Mutations in a minibinder against a DUF4259 domain-containing protein

The target is a DUF4259 domain-containing protein from Streptomycetaceae.

Target sequence: MGTWDIGPFDNDTAADFAHTLDETAEDEREVLVRATLARAVRALDHLEGPEGDEAVAAAALVAAQCPGGEPVCDVYGPEETLPVFAAGLRPLAVEALDRVVSEASELAELWDETPDGPAWRAVIGRLRDVLDPPVPPQEDILFETVVASGRFRD

Starting binder sequence: SESKRERARREREEKYEEYLPEIKKLLRDYLENNYKNTEISISELFIGKREDLSEDFKSFIMAYIFRVKRRLGSSIVDVKDVKKLLQ

The two are predicted to dock like this:
Amino acid sequence: MGTWDIGPFDNDTAADFAHTLDETAEDEREVLVRATLARAVRALDHLEGPEGDEAVAAAALVAAQCPGGEPVCDVYGPEETLPVFAAGLRPLAVEALDRVVSEASELAELWDETPDGPAWRAVIGRLRDVLDPPVPPQEDILFETVVASGRFRD
Amino acid sequence: SESKRERARREREEKYEEYLPEIKKLLRDYLENNYKNTEISISELFIGKREDLSEDFKSFIMAYIFRVKRRLGSSIVDVKDVKKLLQ
Repeated sequence: MGTWDIGPFDNDTAADFAHTLDETAEDEREVLVRATLARAVRALDHLEGPEGDEAVAAAALVAAQCPGGEPVCDVYGPEETLPVFAAGLRPLAVEALDRVVSEASELAELWDETPDGPAWRAVIGRLRDVLDPPVPPQEDILFETVVASGRFRD
Repeated sequence: SESKRERARREREEKYEEYLPEIKKLLRDYLENNYKNTEISISELFIGKREDLSEDFKSFIMAYIFRVKRRLGSSIVDVKDVKKLLQ
């Protein structure tokens, strides 16, 4: 199985996953994406590289539907329509990405042994930020929200 | 009929096979000119090749190195084993 760049679909495992999605019935594609993410999250002592590659690919599909999300590569990614995913897939994708970059992850070990490891981790980090955006400082949010709602105008 | 994805993967594999002898020669030359131990870190195989090469060629070097790392199964490998793969 080959890997040729740092993107979520720049490897044969992710391309095979895209193929499987294209052959899966449209109403079963979300189930497949959820199962793929859950499998990575449930890896106990060790996450195998291919399971990591599939988890990153699945998370990228979820992230592409989020505000600020980038489209998935249209050459190696799925060609068939994906349903609008349930909102609950976003936190699951975050958990899967966190598992992929943790200790006892074969995929992270392989990338960390290359000069491109930091760039690959940055790709993962950008996906994570799209899925679970940083909250603004709470003082600013709380003040702005209260002022906007009119609660303190009296 | 062949999908856009299948065509791209096949064409990439064909180009990979075309570049493979040159990739192997580059890495053999690197090992012989820079190696001082019986074992080597896989990351050291990337050293020195980066700025003089096209982006396409770098992509094929990455593909080769990942295949080597997966085949050898270790971050620290016997140079003799790497040299066999590079023949």

All structures and changes in binding described here are computed predictions, not laboratory measurements.

Step 1. K49Y replaces a binder loop lysine that makes no steady contact with the target. If this mutation goes ahead, the starting design is predicted to be roughly matched as a binder. Tyr49 packs against target Pro115 and Asp116 and hydrogen-bonds to the latter. These added contacts bring no clear benefit, perhaps because they lie at the edge of the interface, and the starting sequence remains the working design.

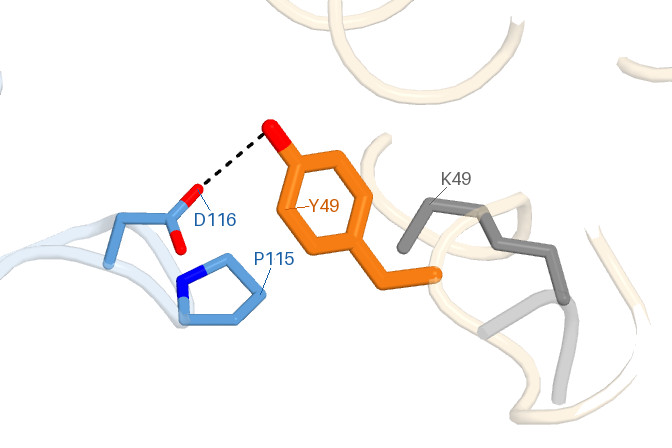
K49Y beside target Pro115 and Asp116, with the old side chain in gray, the new one in orange and target residues in blue. In every panel, a dashed line is a polar contact in that particular model; the text counts only contacts that most of the models share.

Step 2. R5F and R9F replace two arginines in the binder's first helix. Arg5 forms a salt bridge with target Asp22, packs against Ala15, Ala18, His19 and Tyr76, and hydrogen-bonds to the backbone of Ala15 and Gly77. Arg9 pairs with target Asp12 and Asp16. With both mutations, the modelled binder appears to bind far less tightly, and no reliable complex emerges. Phenylalanine can supply neither salt bridges nor side-chain hydrogen bonds, which probably matters on this acidic surface, although the two effects cannot be separated. The pair is discarded.

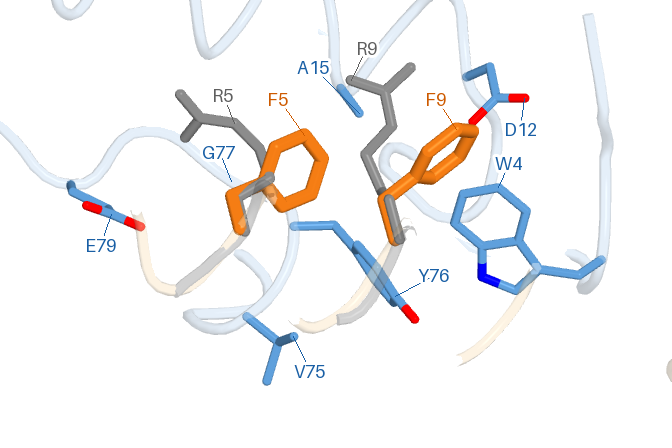
R5F and R9F, laid onto the earlier design's pose, near target Asp12, Ala15, Tyr76 and Gly77.

Step 3. D29N, in the binder's first helix, and D52E, in a loop, alter aspartates with no lasting target contact. The variant's predicted affinity is about level with that of the working design. Neither new residue engages the target, which fits the neutral result, though binder Lys4 loses its packing on target Val75. Neither mutation is kept.

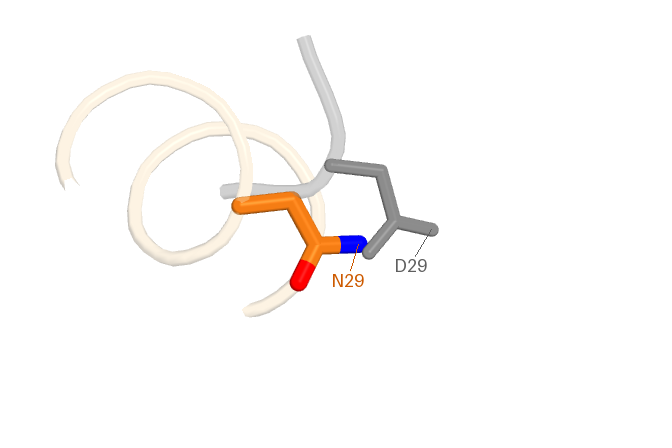
The site of D29N, with no target residue close enough to be drawn.

Step 4. R70W replaces an arginine in the binder's second helix that forms a salt bridge with target Asp53. The computed affinity of the variant, set against the working design, comes out about even. Trp70 packs on target Glu106 and Leu110, and the backbone of binder Ala63 gains a hydrogen bond to that of target Thr3. The new packing may offset the lost charge pair. Arg70 stays.

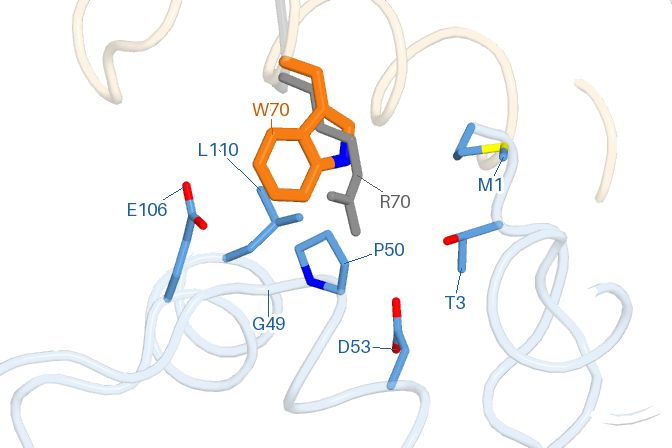
R70W with target Thr3, Asp53, Glu106 and Leu110.

Step 5. R12K changes a first-helix binder residue that packs on target Trp4. If it goes ahead, the working design is predicted to be outperformed. Lys12 still rests on Trp4, and binder Tyr16 and Phe60 now join it there. The slimmer lysine may let these rings close around the tryptophan. That gain apparently outweighs the approach of binder Glu13 to the like-charged target Asp12, and the loss of contacts from binder Arg5 to the Ala15 backbone and from Met62 to Asp116. R12K enters the working design.

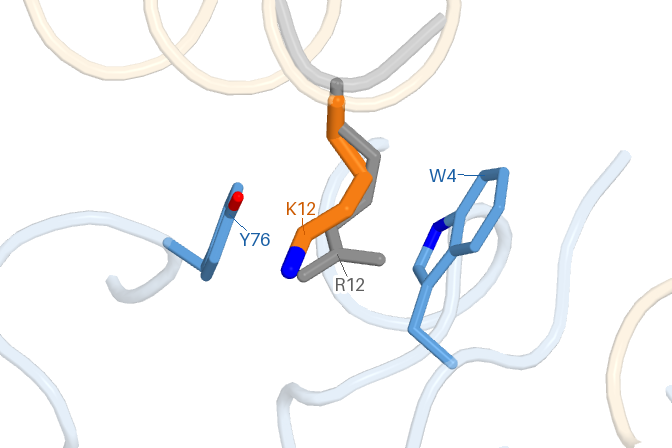
R12K with target Trp4 and Tyr76.

Step 6. R5E reverses the charge of the binder arginine that pairs with target Asp22 and lies against Ala15, Ala18, His19 and Tyr76. With R5E, the binder is predicted to hold the target much less tightly. No dependable binding arrangement is found. Glutamate would place a negative charge near target Asp22 and Glu79 and could not donate arginine's hydrogen bond to the Gly77 backbone, a likely explanation for the loss. Arg5 is retained.

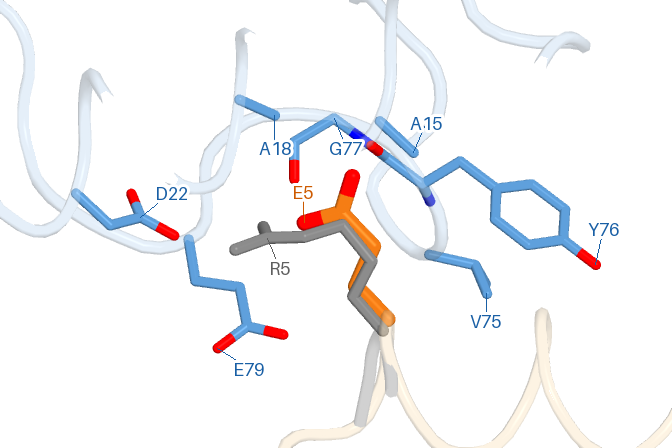
R5E, laid onto the earlier design's pose, near target Ala18, Asp22, Tyr76 and Glu79.

Step 7. M62R replaces a methionine in the binder's second helix that packs on target Thr3, Trp4, Asp5 and Trp111. Predicted affinity is essentially unchanged from the working design. Arg62 keeps the packing on Trp111, hydrogen-bonds to the Trp4 backbone and forms a salt bridge with Asp116. A long, flexible side chain seems able to trade some packing for polar contacts here. The working design keeps Met62.

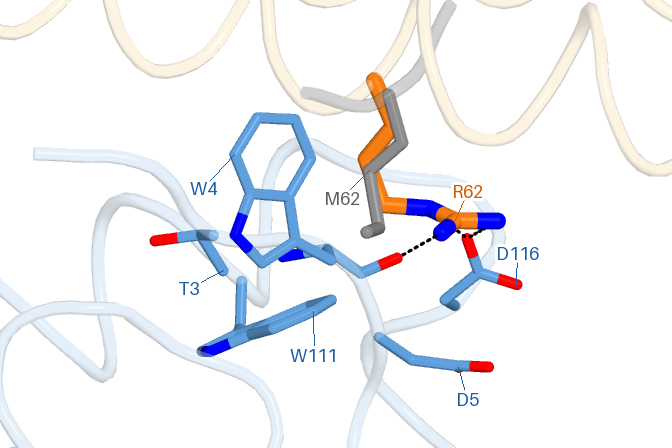
M62R with target Thr3, Trp4, Asp5, Trp111 and Asp116.

Step 8. M62D and K69I both alter the binder's second helix, where Met62 lies against target Trp4, Trp111 and their neighbours, and Lys69 packs on Leu110 and pairs with Glu113. The variant's predicted affinity comes out far behind that of the working design, with no convincing placement on the target. Asp62 would bring a short, negative side chain close to target Asp5 and Asp116, while Ile69 cannot form the salt bridge. Either or both could be responsible, and both are dropped.

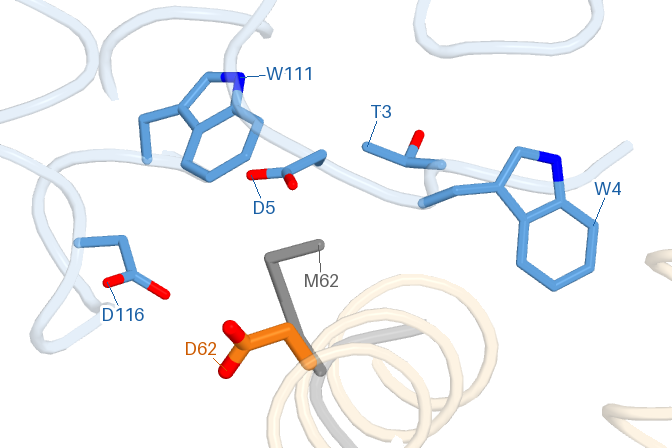
M62D, laid onto the earlier design's pose, near target Trp4, Asp5, Trp111 and Asp116.

Step 9. K4L replaces a lysine near the start of the binder's first helix that pairs with target Asp74 and packs on Val75. With this mutation in place, the working design is expected to be about equalled. Leu4 only grazes target Val75 and Glu79, while binder Arg5 and Ala8 take up packing on Val75. The Asp74 salt bridge thus appears dispensable. The mutation is not carried forward.

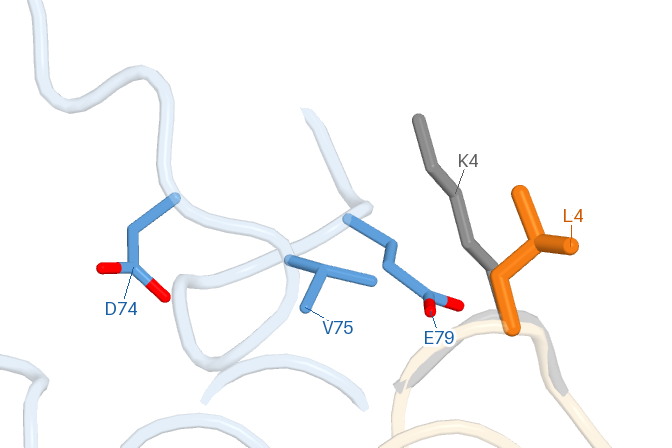
K4L with target Asp74, Val75 and Glu79.

Step 10. R5M and F46S change the binder arginine that pairs with target Asp22 and a loop phenylalanine that packs on target Thr114 and Pro115. With these mutations, the modelled binder appears to bind much more weakly, and its position on the target becomes uncertain. Methionine retains a long chain but lacks arginine's charge, and serine offers little surface for packing. The share of each in the loss is unknown, and the working design stands.

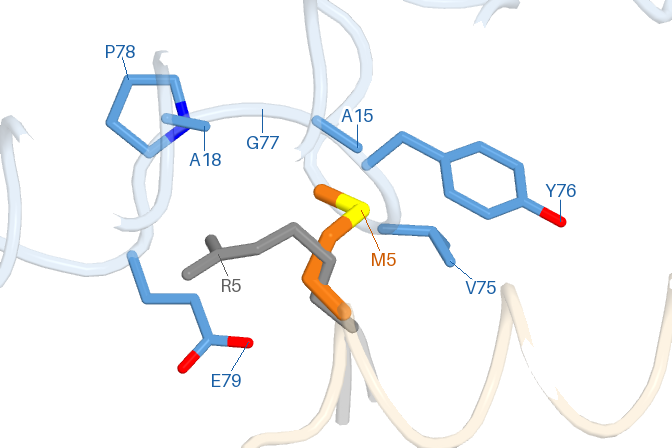
R5M, laid onto the earlier design's pose, near target Ala15, Ala18, Tyr76 and Gly77.

Step 11. R67L replaces a second-helix binder arginine that makes only glancing contact with target Met1, Gly2 and Trp4. Predicted affinity decreases relative to the working design. Leu67 has no steady target contact. Binder Tyr16 and Phe60 lose their packing on Trp4, while Lys12, Glu13 and Tyr16 gain contacts with target Met1. Arg67 may therefore help position the target's N-terminal segment despite touching it so lightly, and it is retained.

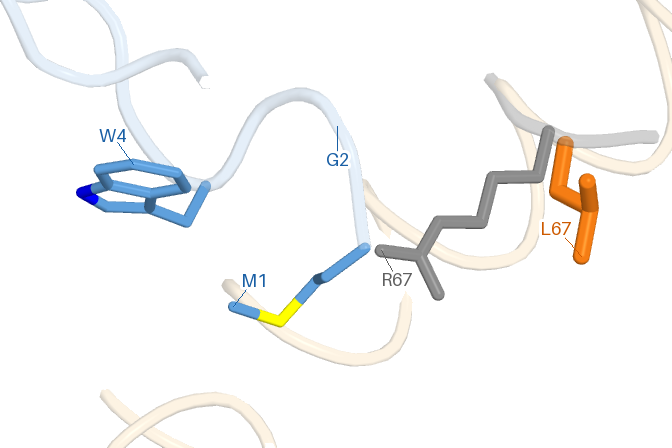
R67L with target Met1, Gly2 and Trp4.

Step 12. A8Y enlarges a first-helix binder alanine that packs on target Tyr76. The computed affinity of the variant, set against the working design, comes out behind. Tyr8 touches both Val75 and Tyr76, but binder Arg5 loses its backbone hydrogen bond to target Glu79, Arg9 its packing on Ala15, and Ser59 its hydrogen bond to the Trp4 backbone. The ring probably pushes the helix away from its close fit. Ala8 stays.

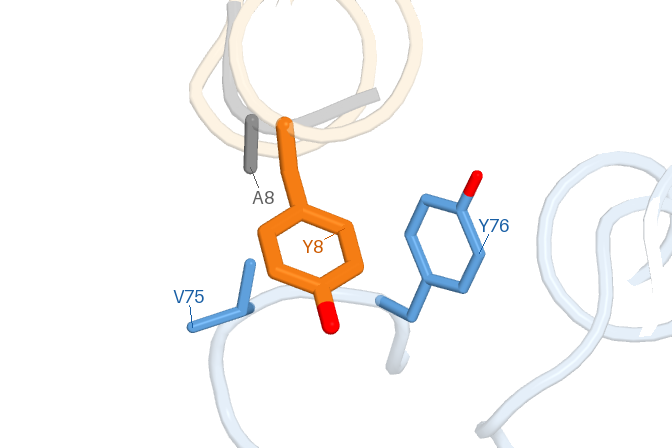
A8Y with target Val75 and Tyr76.

Step 13. M62W and F66M alter neighbouring turns of the binder's second helix. Both original residues pack on target Thr3 and Trp111, with Met62 also reaching Trp4 and Asp5, and Phe66 reaching Leu110 and Thr114. If the pair goes ahead, the working design is predicted to be by far the better binder. Trp62 touches only Thr3 and Trp111, and Met66 only Leu110. As in step 11, binder Tyr16 and Phe60 leave Trp4. Shape seems to matter here beyond hydrophobicity, though neither mutation can be blamed alone. Both are discarded.

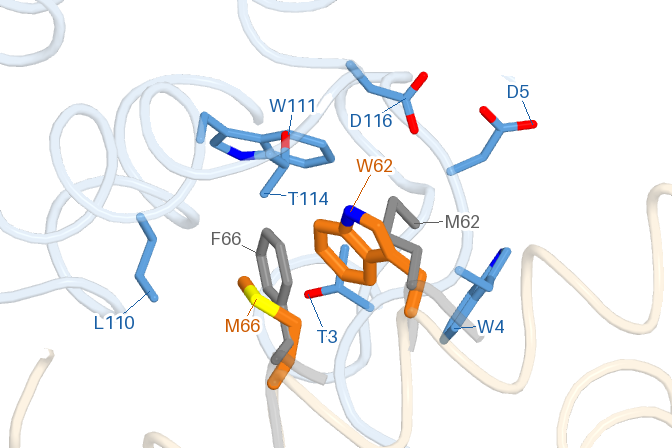
M62W and F66M with target Thr3, Trp4, Leu110, Trp111 and Thr114.

Step 14. R5T shortens the binder residue that pairs with target Asp22, and F60L removes a second-helix ring that packs on target Trp4. With both, the binder is predicted to bind far less tightly, and no trustworthy complex is obtained. Threonine lacks arginine's reach and charge, and leucine may cover Trp4 less well. The result agrees with the other Arg5 replacements but leaves the effect of F60L unresolved. The working design is unchanged.

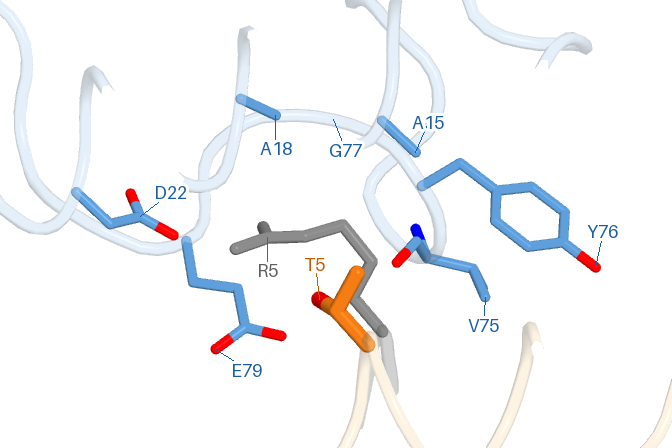
R5T, laid onto the earlier design's pose, near target Ala15, Ala18, Asp22 and Tyr76.

Step 15. K36S changes a binder loop residue with no steady target contact, and K69R changes the lysine that packs on target Leu110 and pairs with Glu113. Predicted affinity increases relative to the working design. Ser36 makes no stable contact either. Arg69 preserves both interactions and also packs against Glu113, while binder Ser75 exchanges its hydrogen bond to Glu113 for packing. Arginine's broader charged group may suit this site, but a contribution from K36S cannot be excluded. Both mutations join the working design.

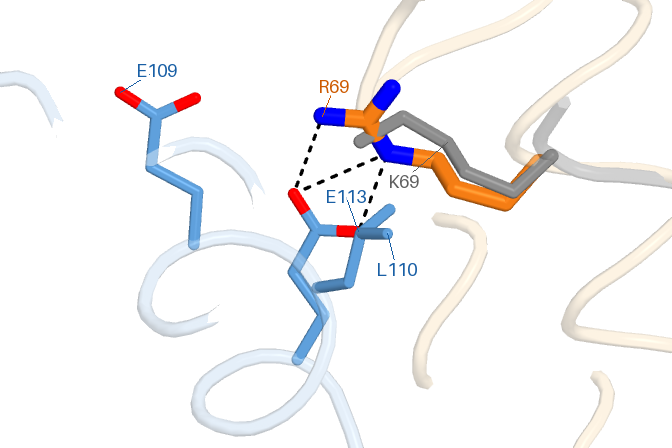
K69R with target Glu109, Leu110 and Glu113.

Step 16. K49Y is combined with A63S. In the current working design, binder Lys49 packs on target Pro115, and Ala63, in the second helix, packs on Trp4. The variant's predicted affinity comes out about even. Tyr49 repeats its contacts from step 1, and Ser63 stays on Trp4 while adding a hydrogen bond to the Thr3 backbone. Binder Arg70 loses its hydrogen bond to the target Met1 backbone, so gains and losses may cancel. Neither mutation is adopted.

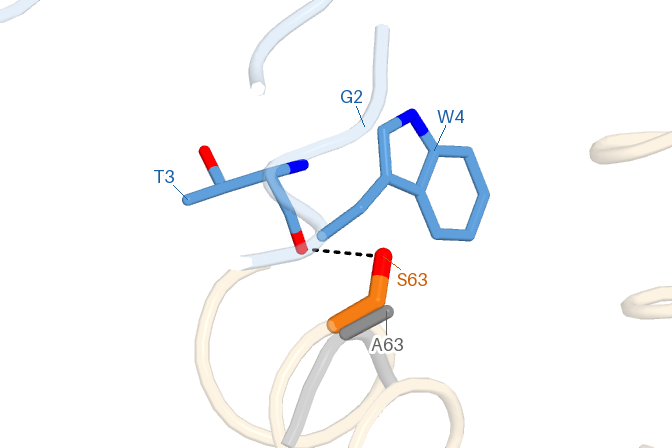
A63S with target Gly2, Thr3 and Trp4.

The best design overall is that of step 15, which carries R12K, K36S and K69R. It is predicted to bind far better than the starting design, with a confidently modelled interface.

Final binder sequence: SESKRERARREKEEKYEEYLPEIKKLLRDYLENNYSNTEISISELFIGKREDLSEDFKSFIMAYIFRVRRRLGSSIVDVKDVKKLLQ

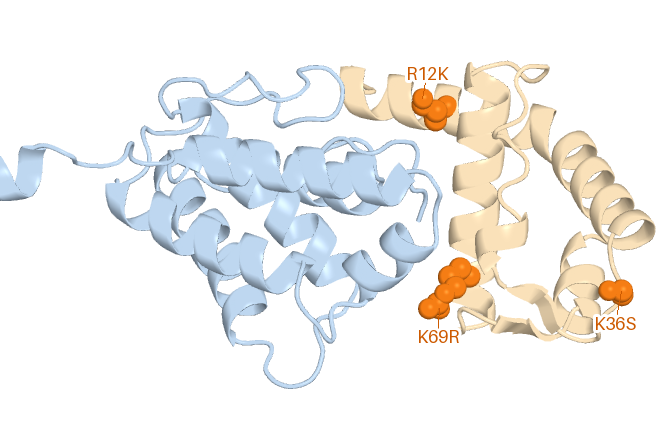
The final complex, with the target in pale blue, the binder in pale orange and side chains that differ from the start as orange spheres.

The predictions favor a binder that sets long, positive side chains against the target's acidic helices: Arg5 against Asp22, Arg9 against Asp12 and Asp16, and Arg69 against Glu113. The case is strongest for Arg5, since every variant lacking it shows a large predicted loss, although only R5E tests it alone. The roles of Arg9 and Arg69 rest on their contacts and on paired mutations.

They also favor close packing around target Trp4, provided by binder Lys12, Tyr16, Phe60, Met62 and Ala63, with lysine preferred to arginine at position 12 and Arg67 kept nearby. Binder position 62 accepts a long, flexible methionine or arginine. The aromatic Phe66 covers target Leu110 and Trp111, and Phe46 covers Thr114 and Pro115, though neither is tested alone. Position 8 appears to need a small side chain against target Tyr76, whereas binder positions 4, 49 and 70 tolerate the replacements tried without clear gain.

The predictions argue against a negative charge at binder position 5 and probably at 62, against bulk at position 8, and against changes that draw Tyr16 and Phe60 away from target Trp4.